# Editing a nanobody against a Pseudomonas immunoglobulin-like domain

The target is a bacterial spore germination immunoglobulin-like domain-containing protein from Pseudomonas.

Target sequence: MENDSSKPESDSIVLVPTPLIQNLKEGDKVAADFVIRGWASPYGAVVVVENSNAPYQQFGTAPVTSPTEWEFSLSKHSMGPGSYKISAYTHSGPQISHPTNPLSFEVI

Starting nanobody (both chains numbered sequentially): EVQLVESGGGVVQPGGSLRLSCAASGFTSENYVMYWYRQAAGIERELIASITFRGSTWYVKSVKGRFTISRDNSENTMYLQMNSLRAEDTGLYYCAKTELDSSDSSYYYETVDLYWGQGTLVTVSS

A model of the two together, with the target as the first chain:
């Protein structure tokens, strides 16, 4: 038993799919009441919308609902007029996705 | 070339506190997740906490409210502050890390490698 200090049971983990931001593109200008919409998996996961300009800061989260959709209201997350750079990733318990490429937009 | 080195383990009484550190080197990606796992004798290794490169955290129920994961990007170091320790928290604590890339959206699950440290022992005894 003691002659093998056994390495960890798993050398890999499973990532969930990277979410899709559907209705917002690089350079867009949107109103303060805009709602970001997208797809993510699995059902019941949470998409985290992060501030790409400030480490350790997120703007908020959005639940993934059937059929794999999520919505993120700018006004509900206090994202008033200004310039923003965001990325998003999916969080399902201990599982996580790659983050999306950063996306810049303006709120007018 | 990726290296993770844990420190800060020791012996503590129930109700006490410890702070674990994980020093990371050899990484090239700014996108990553770091993890703490623990393993008690005779039990499978358990994921207990995680933190993303942007500071989002997750905790398993048994430690939520008692443990706090954090990191210092300037030192490339992750921490686990463990408060209100219980005998059940005794075990070998490992840090682990996977590198992520900024990515287009996908519809597929992906298997990625973890990098592991050697572990630091935490003993909670009366």

All structures and binding effects here are predictions, not measurements, and may be mistaken.

## D104→S + Y108→E

Predicted binding was essentially unchanged, so the starting design remained the running best. In the binder's CDR3 loop, serine lost D104's hydrogen bond to target N101, while position 108 only grazed the target with either side chain. That hydrogen bond appeared dispensable.

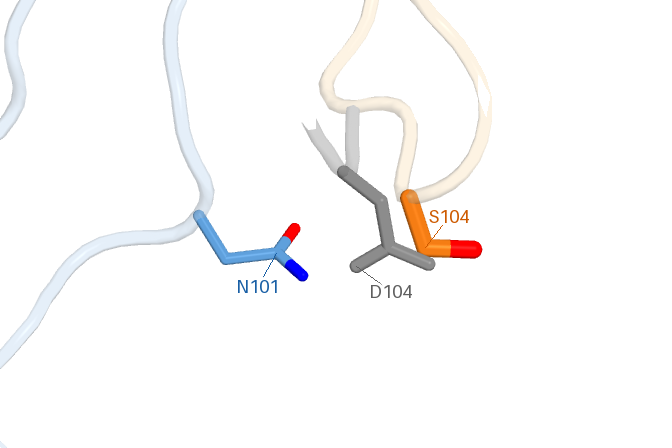
D104→S beside target N101, with the old side chain gray, the new one orange and the target blue. Only one of the repeated predictions is pictured each time, with dashes for its possible hydrogen bonds; only those that persist from model to model count as bonds in the text.

## Y109→N + L114→D

This pair was predicted to weaken binding greatly, and no reliable complex emerged. Binder Y109 had rested on target V14, V16 and P17, and binder L114 on target I13. Polar replacements probably suited these hydrophobic surfaces poorly, and the aspartate may also have repelled target D11.

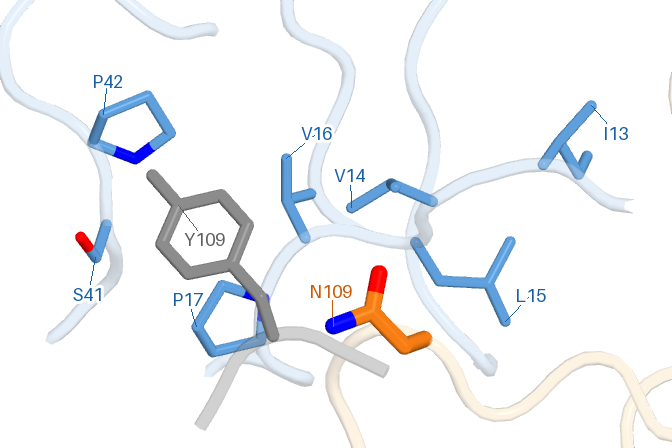
Y109→N overlaid on the earlier pose, near target V14, V16 and P17.

## T52→P + D104→S + Y109→D

Predicted binding was reduced. Proline in CDR2 kept the contact with target I96 but lost target Y89, and neither new CDR3 residue held a steady contact. Unedited binder Y35 and L100 also slipped off target I13 and L15, so the cost may have been distributed.

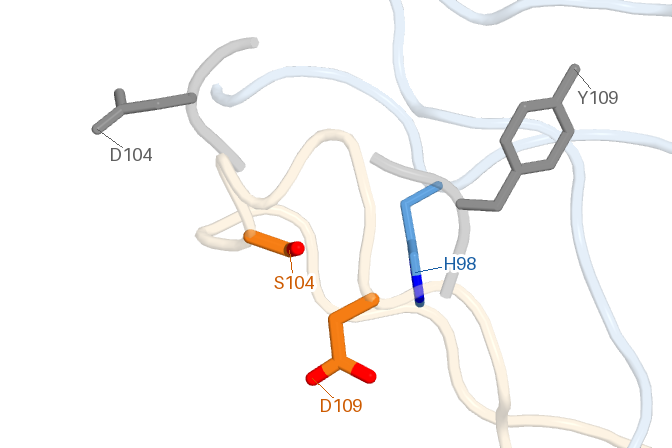
Y109→D and D104→S with target H98, the old binder overlaid on the new pose.

## S103→L + Y107→L + V112→N + L114→Y

This mutant was expected to be a much weaker binder and could not be placed reliably. Binder V112 and L114 had made backbone hydrogen bonds to target I13 and D11, with both side chains covering that isoleucine. A polar asparagine and a bulky tyrosine may have disrupted this strand pairing.

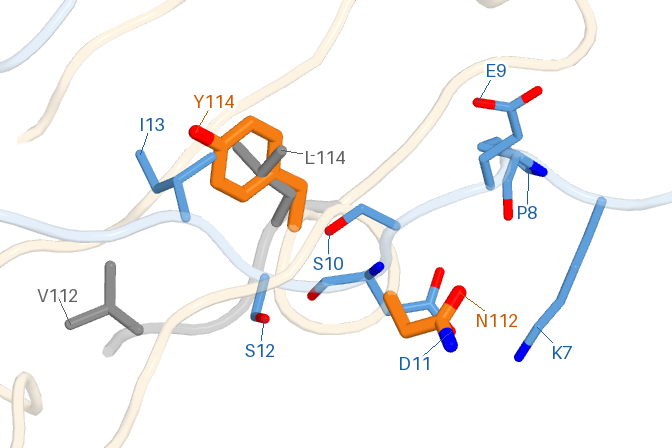
V112→N and L114→Y overlaid on the earlier pose, along target K7 to I13.

## Y108→P + V112→T

Predicted binding fell sharply, leaving the pose uncertain. Threonine is shaped like valine but would bring a hydroxyl against target I13 and L15. Alternatively, proline may have distorted CDR3, even from a position with little contact.

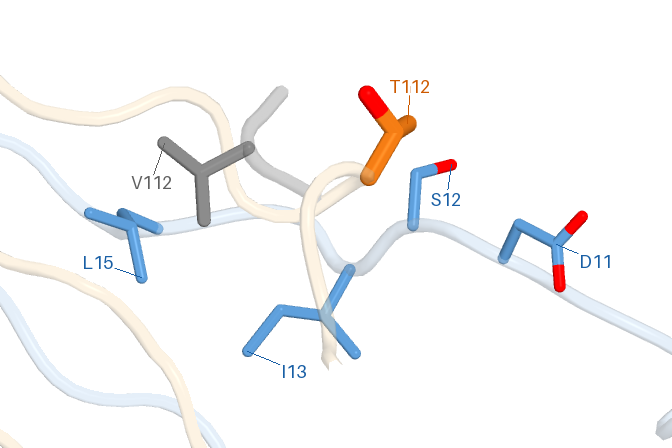
V112→T overlaid on the earlier pose, beside target I13 and L15.

## S56→E + S105→K + S106→M + E110→L

These edits were predicted to weaken binding severely, with no dependable pose. Leucine could not reproduce binder E110's side-chain hydrogen bond to target H98, and glutamate at 56 would sit near the like charge of target E50. Either could have contributed.

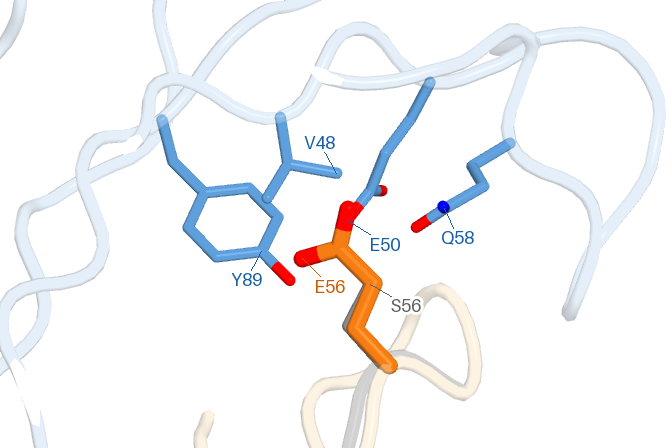
S56→E overlaid on the earlier pose, among target V48, E50, Q58 and Y89.

## S56→L + Y108→G + E110→Y + D113→E

Predicted binding was greatly reduced, and the docking was unreliable. Binder Y108 and D113 had been peripheral, whereas E110 had linked target L15, through its backbone, to target H98. Disturbing that link was a plausible cause, though glycine may also have loosened the loop.

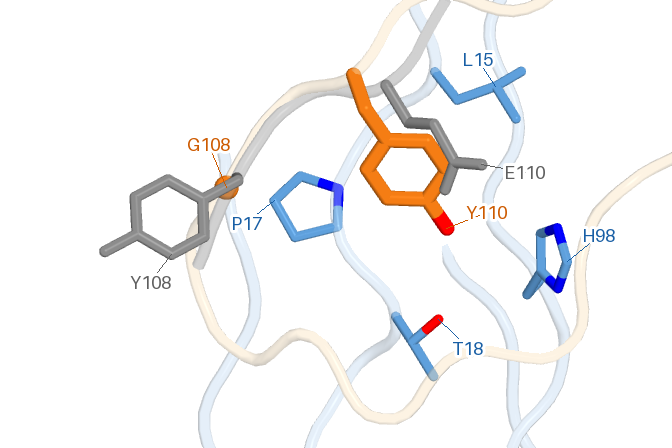
E110→Y and Y108→G near target L15, P17, T18 and H98.

## S56→L + Y108→S

Predicted binding improved, making this mutant the running best. Binder position 56 traded hydrogen bonds with target Q58 and Y89 for packing against the ring of target H91, a reasonable partner for leucine. Position 108 stayed marginal, so the leucine was the likelier contributor, although it was not tested alone.

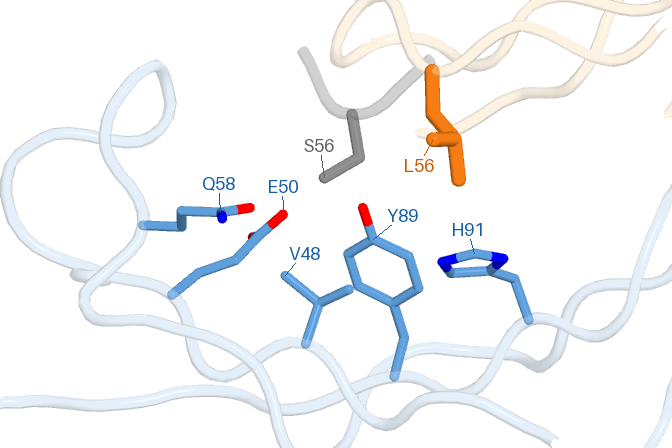
S56→L among target Q58, Y89 and H91.

## R54→P + Y109→G

The pair was expected to give a weaker binder. Binder R54 had formed a salt bridge with target E50 and a hydrogen bond to the backbone of target P55. Proline could offer neither and leaned on target Q58 instead. Glycine also gave up the tyrosine's packing, so the two costs could not be separated.

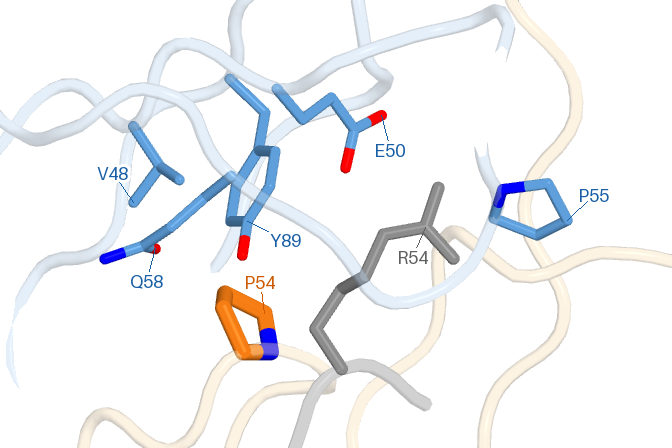
R54→P near target E50, P55 and Q58.

## T52→A + S103→K + S108→Y + Y109→D

This combination was predicted to strengthen binding and became the running best. Lysine kept the backbone hydrogen bonds to target P99 and N101 and laid its long side chain against target T18 and H98. Elsewhere, binder F53 gained contact with target P99, and binder E75 with target Y56.

The other three edited residues only brushed the target. The aromatic ring at binder position 109 was evidently not essential, which cast more suspicion on L114→D in the earlier pair.

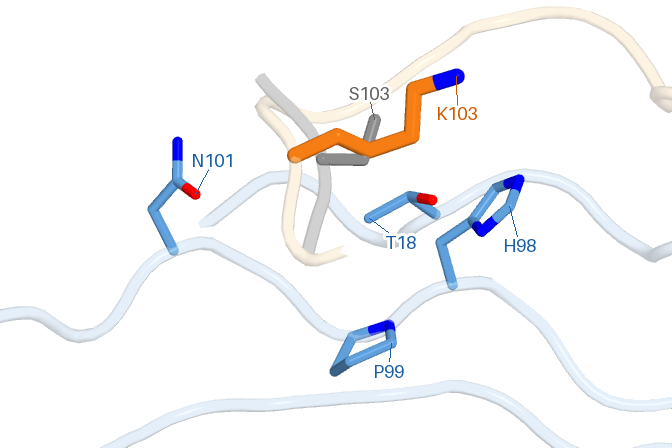
S103→K with target T18, H98, P99 and N101.

## F53→I + L56→Y

Predicted binding was about the same, and neither edit was kept. The binder's new tyrosine still met target H91 and added a hydrogen bond to the backbone of target G93. Position 53 left target Y89 and P99 for target Y56. Gains and losses may have cancelled.

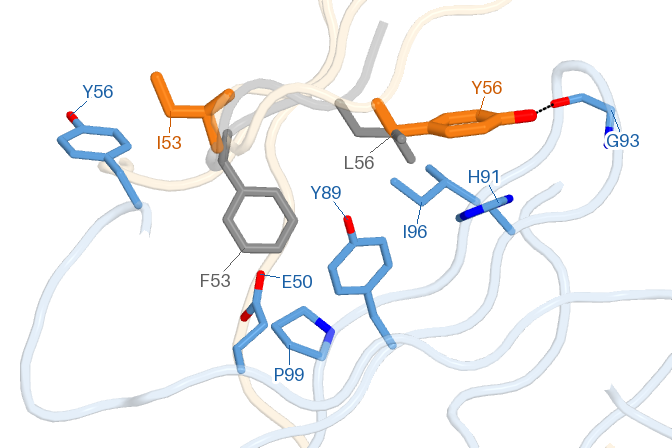
L56→Y and F53→I among target Y56, Y89, H91, G93 and P99.

## D104→T + E110→P + T111→E + Y115→H

A far weaker binder was expected, with no trustworthy placement. Proline lacks a backbone NH, so it could have broken binder E110's pairing with target L15 as well as its bond to target H98. Glutamate at 111 would also put charge beside hydrophobic target I13.

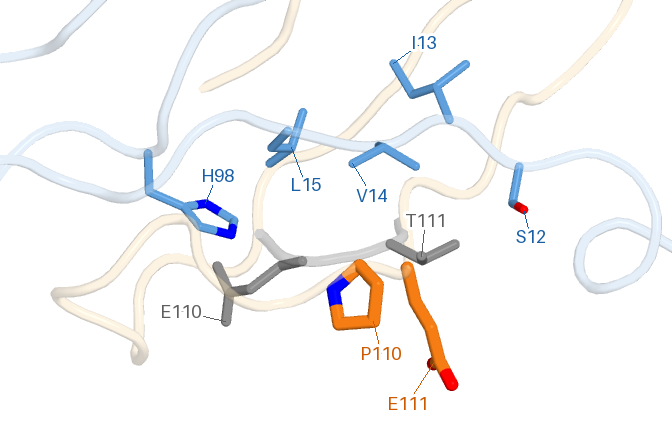
E110→P and T111→E overlaid on the earlier pose, near target I13, L15 and H98.

## Y35→L + F53→R + R54→G + E110→N

Predicted binding dropped steeply, and no convincing complex formed. The edits removed aromatic rings that had met target I13, Y89 and P99, eliminated the salt bridge to target E50, and shortened target H98's hydrogen-bond partner. With so much altered, no single cause stood out.

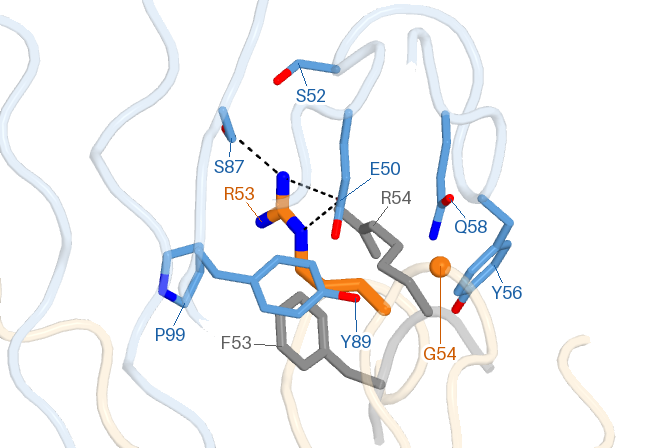
F53→R and R54→G near target E50, Y89 and P99.

## L100→I + K103→S + Y108→K

These edits were predicted to weaken binding greatly and left the pose unresolved. Binder L100 had nestled among target L15, H98 and P99, where isoleucine, which branches closer to the backbone, might fit poorly. Serine also removed the lysine's reach toward target T18 and H98, and position 108 gained a charge, so the cause was uncertain.

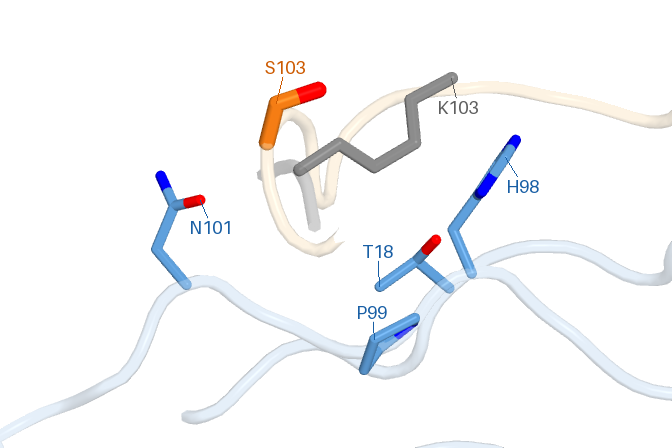
K103→S beside target T18, H98, P99 and N101.

## N31→I + K103→S + S106→T

This mutant was expected to be a stronger binder and took over as the running best. Threonine kept the hydrogen bond to target T18's backbone and, with its extra methyl group, added packing against target T18, L20 and W39. Isoleucine in CDR1 gave target P99 a more hydrophobic neighbor.

Either edit could explain the gain. K103→S was tolerated here, suggesting it had not caused the previous result alone.

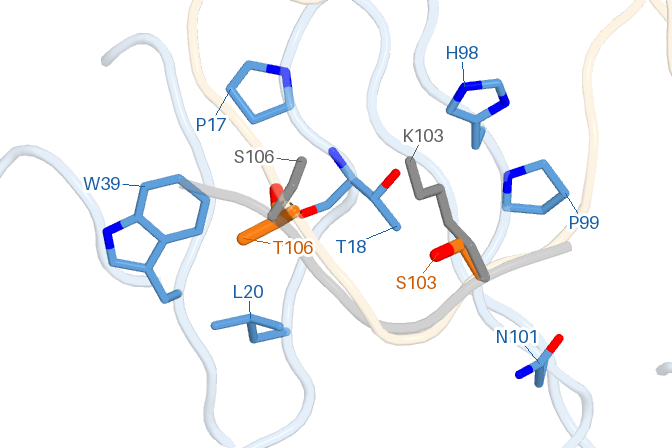
S106→T and K103→S with target T18, L20, W39 and P99.

## R54→K + S103→G + T106→S + D113→T

Predicted binding was reduced. Lysine preserved the salt bridge to target E50 but lost arginine's contacts with target P55, hinting that charge was only part of that position's role. Serine at 106 also lost the packing against target T18, L20 and W39, an equally plausible cost.

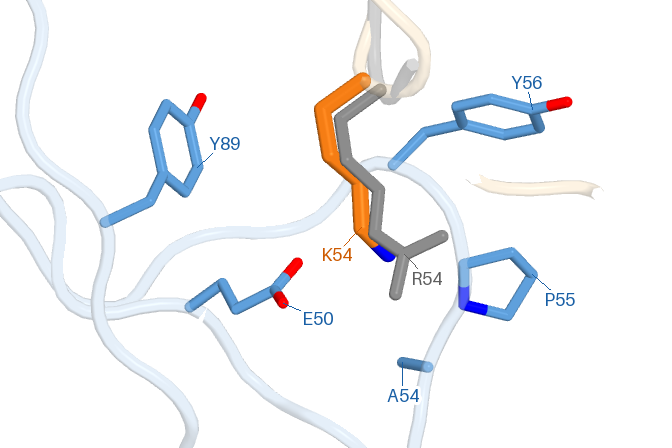
R54→K near target E50, P55 and Y56.

## W58→I + D101→N

This pair was expected to bind far more weakly and had no well-defined pose. Binder W58 had covered target G93 and P94, a loop surface suited to a broad, flat ring. Binder D101 had bonded to target H98 through its backbone, which asparagine retains, making the lost tryptophan the easier explanation.

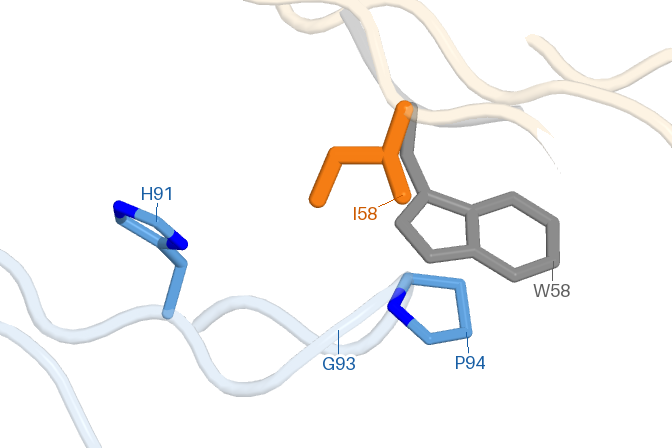
W58→I overlaid on the earlier pose, beside target H91, G93 and P94.

## V33→A + D101→G + S103→G + T111→G

Predicted binding was greatly reduced, with no reliable docking. Binder T111 had lain against target I13 and V14, which glycine has no side chain to cover. Three new glycines may also have made CDR3 too flexible to hold its backbone hydrogen bonds.

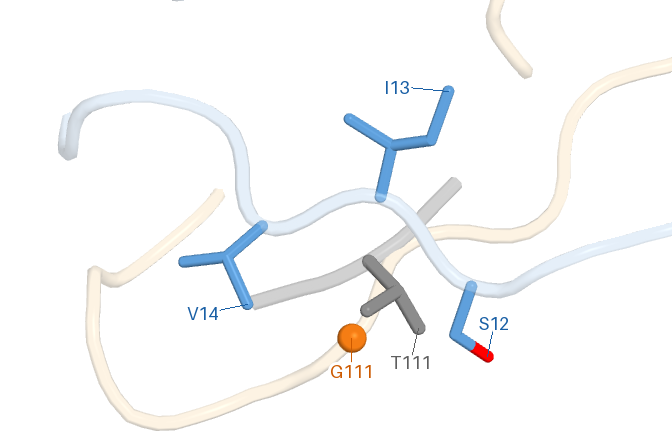
T111→G beside target S12, I13 and V14.

## A52→G + L56→I + T106→S + Y108→N

These edits were predicted to weaken binding. Isoleucine maintained contact with target H91, and glycine lost only a glancing contact. In the running best, however, binder Y108 had settled against target P17, W39 and S41. Asparagine merely skimmed that patch, while serine at 106 no longer packed against target T18 or W39. Thinner coverage there probably mattered.

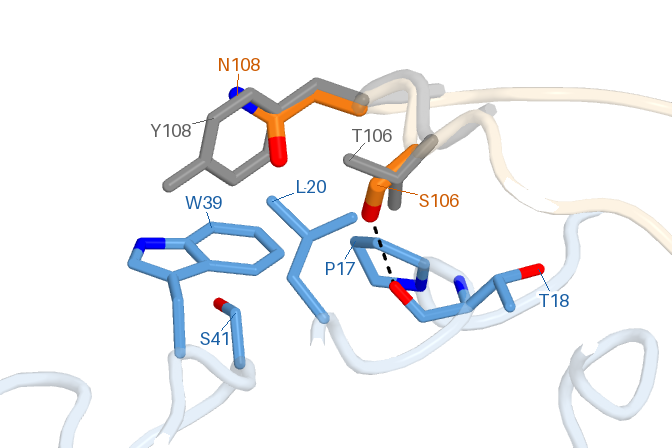
T106→S and Y108→N near target P17, T18, L20, W39 and S41.

## The final design: N31→I + T52→A + S56→L + S106→T + Y109→D

The overall best was the N31→I + K103→S + S106→T mutant, which differed from the start at five positions. Its interface was modelled with confidence, and its predicted binding was far stronger than the starting design's.

Final sequence: EVQLVESGGGVVQPGGSLRLSCAASGFTSEIYVMYWYRQAAGIERELIASIAFRGLTWYVKSVKGRFTISRDNSENTMYLQMNSLRAEDTGLYYCAKTELDSSDSTYYDETVDLYWGQGTLVTVSS

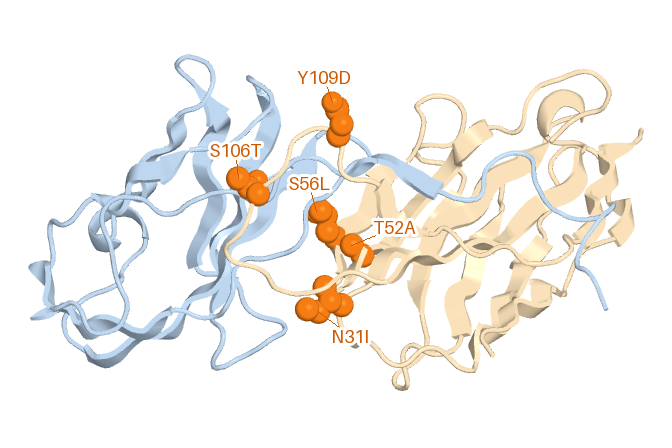
The final complex, with the target pale blue, the binder pale orange and side chains changed from the start as orange spheres.

## What this target wants from a binder

The predictions favored a CDR3 whose backbone at E110, V112 and L114 paired with target L15, I13 and D11. They favored hydrophobic side chains at binder positions 100, 112 and 114, glutamate at 110 to reach target H98, and threonine at 106 with tyrosine at 108 around target W39.

Outside CDR3, the preferred binder had arginine at 54 for target E50 and P55, leucine or tyrosine at 56 for target H91, tryptophan at 58 for target G93 and P94, and isoleucine at 31 for target P99. Binder positions 103, 104 and 109 were more forgiving.

Because edits always came in groups, these individual preferences are inferences. Taken together, the predictions argued against polar replacements at binder 112 and 114, substitutions at E110, removing R54 or W58, and adding proline or glycine to CDR3.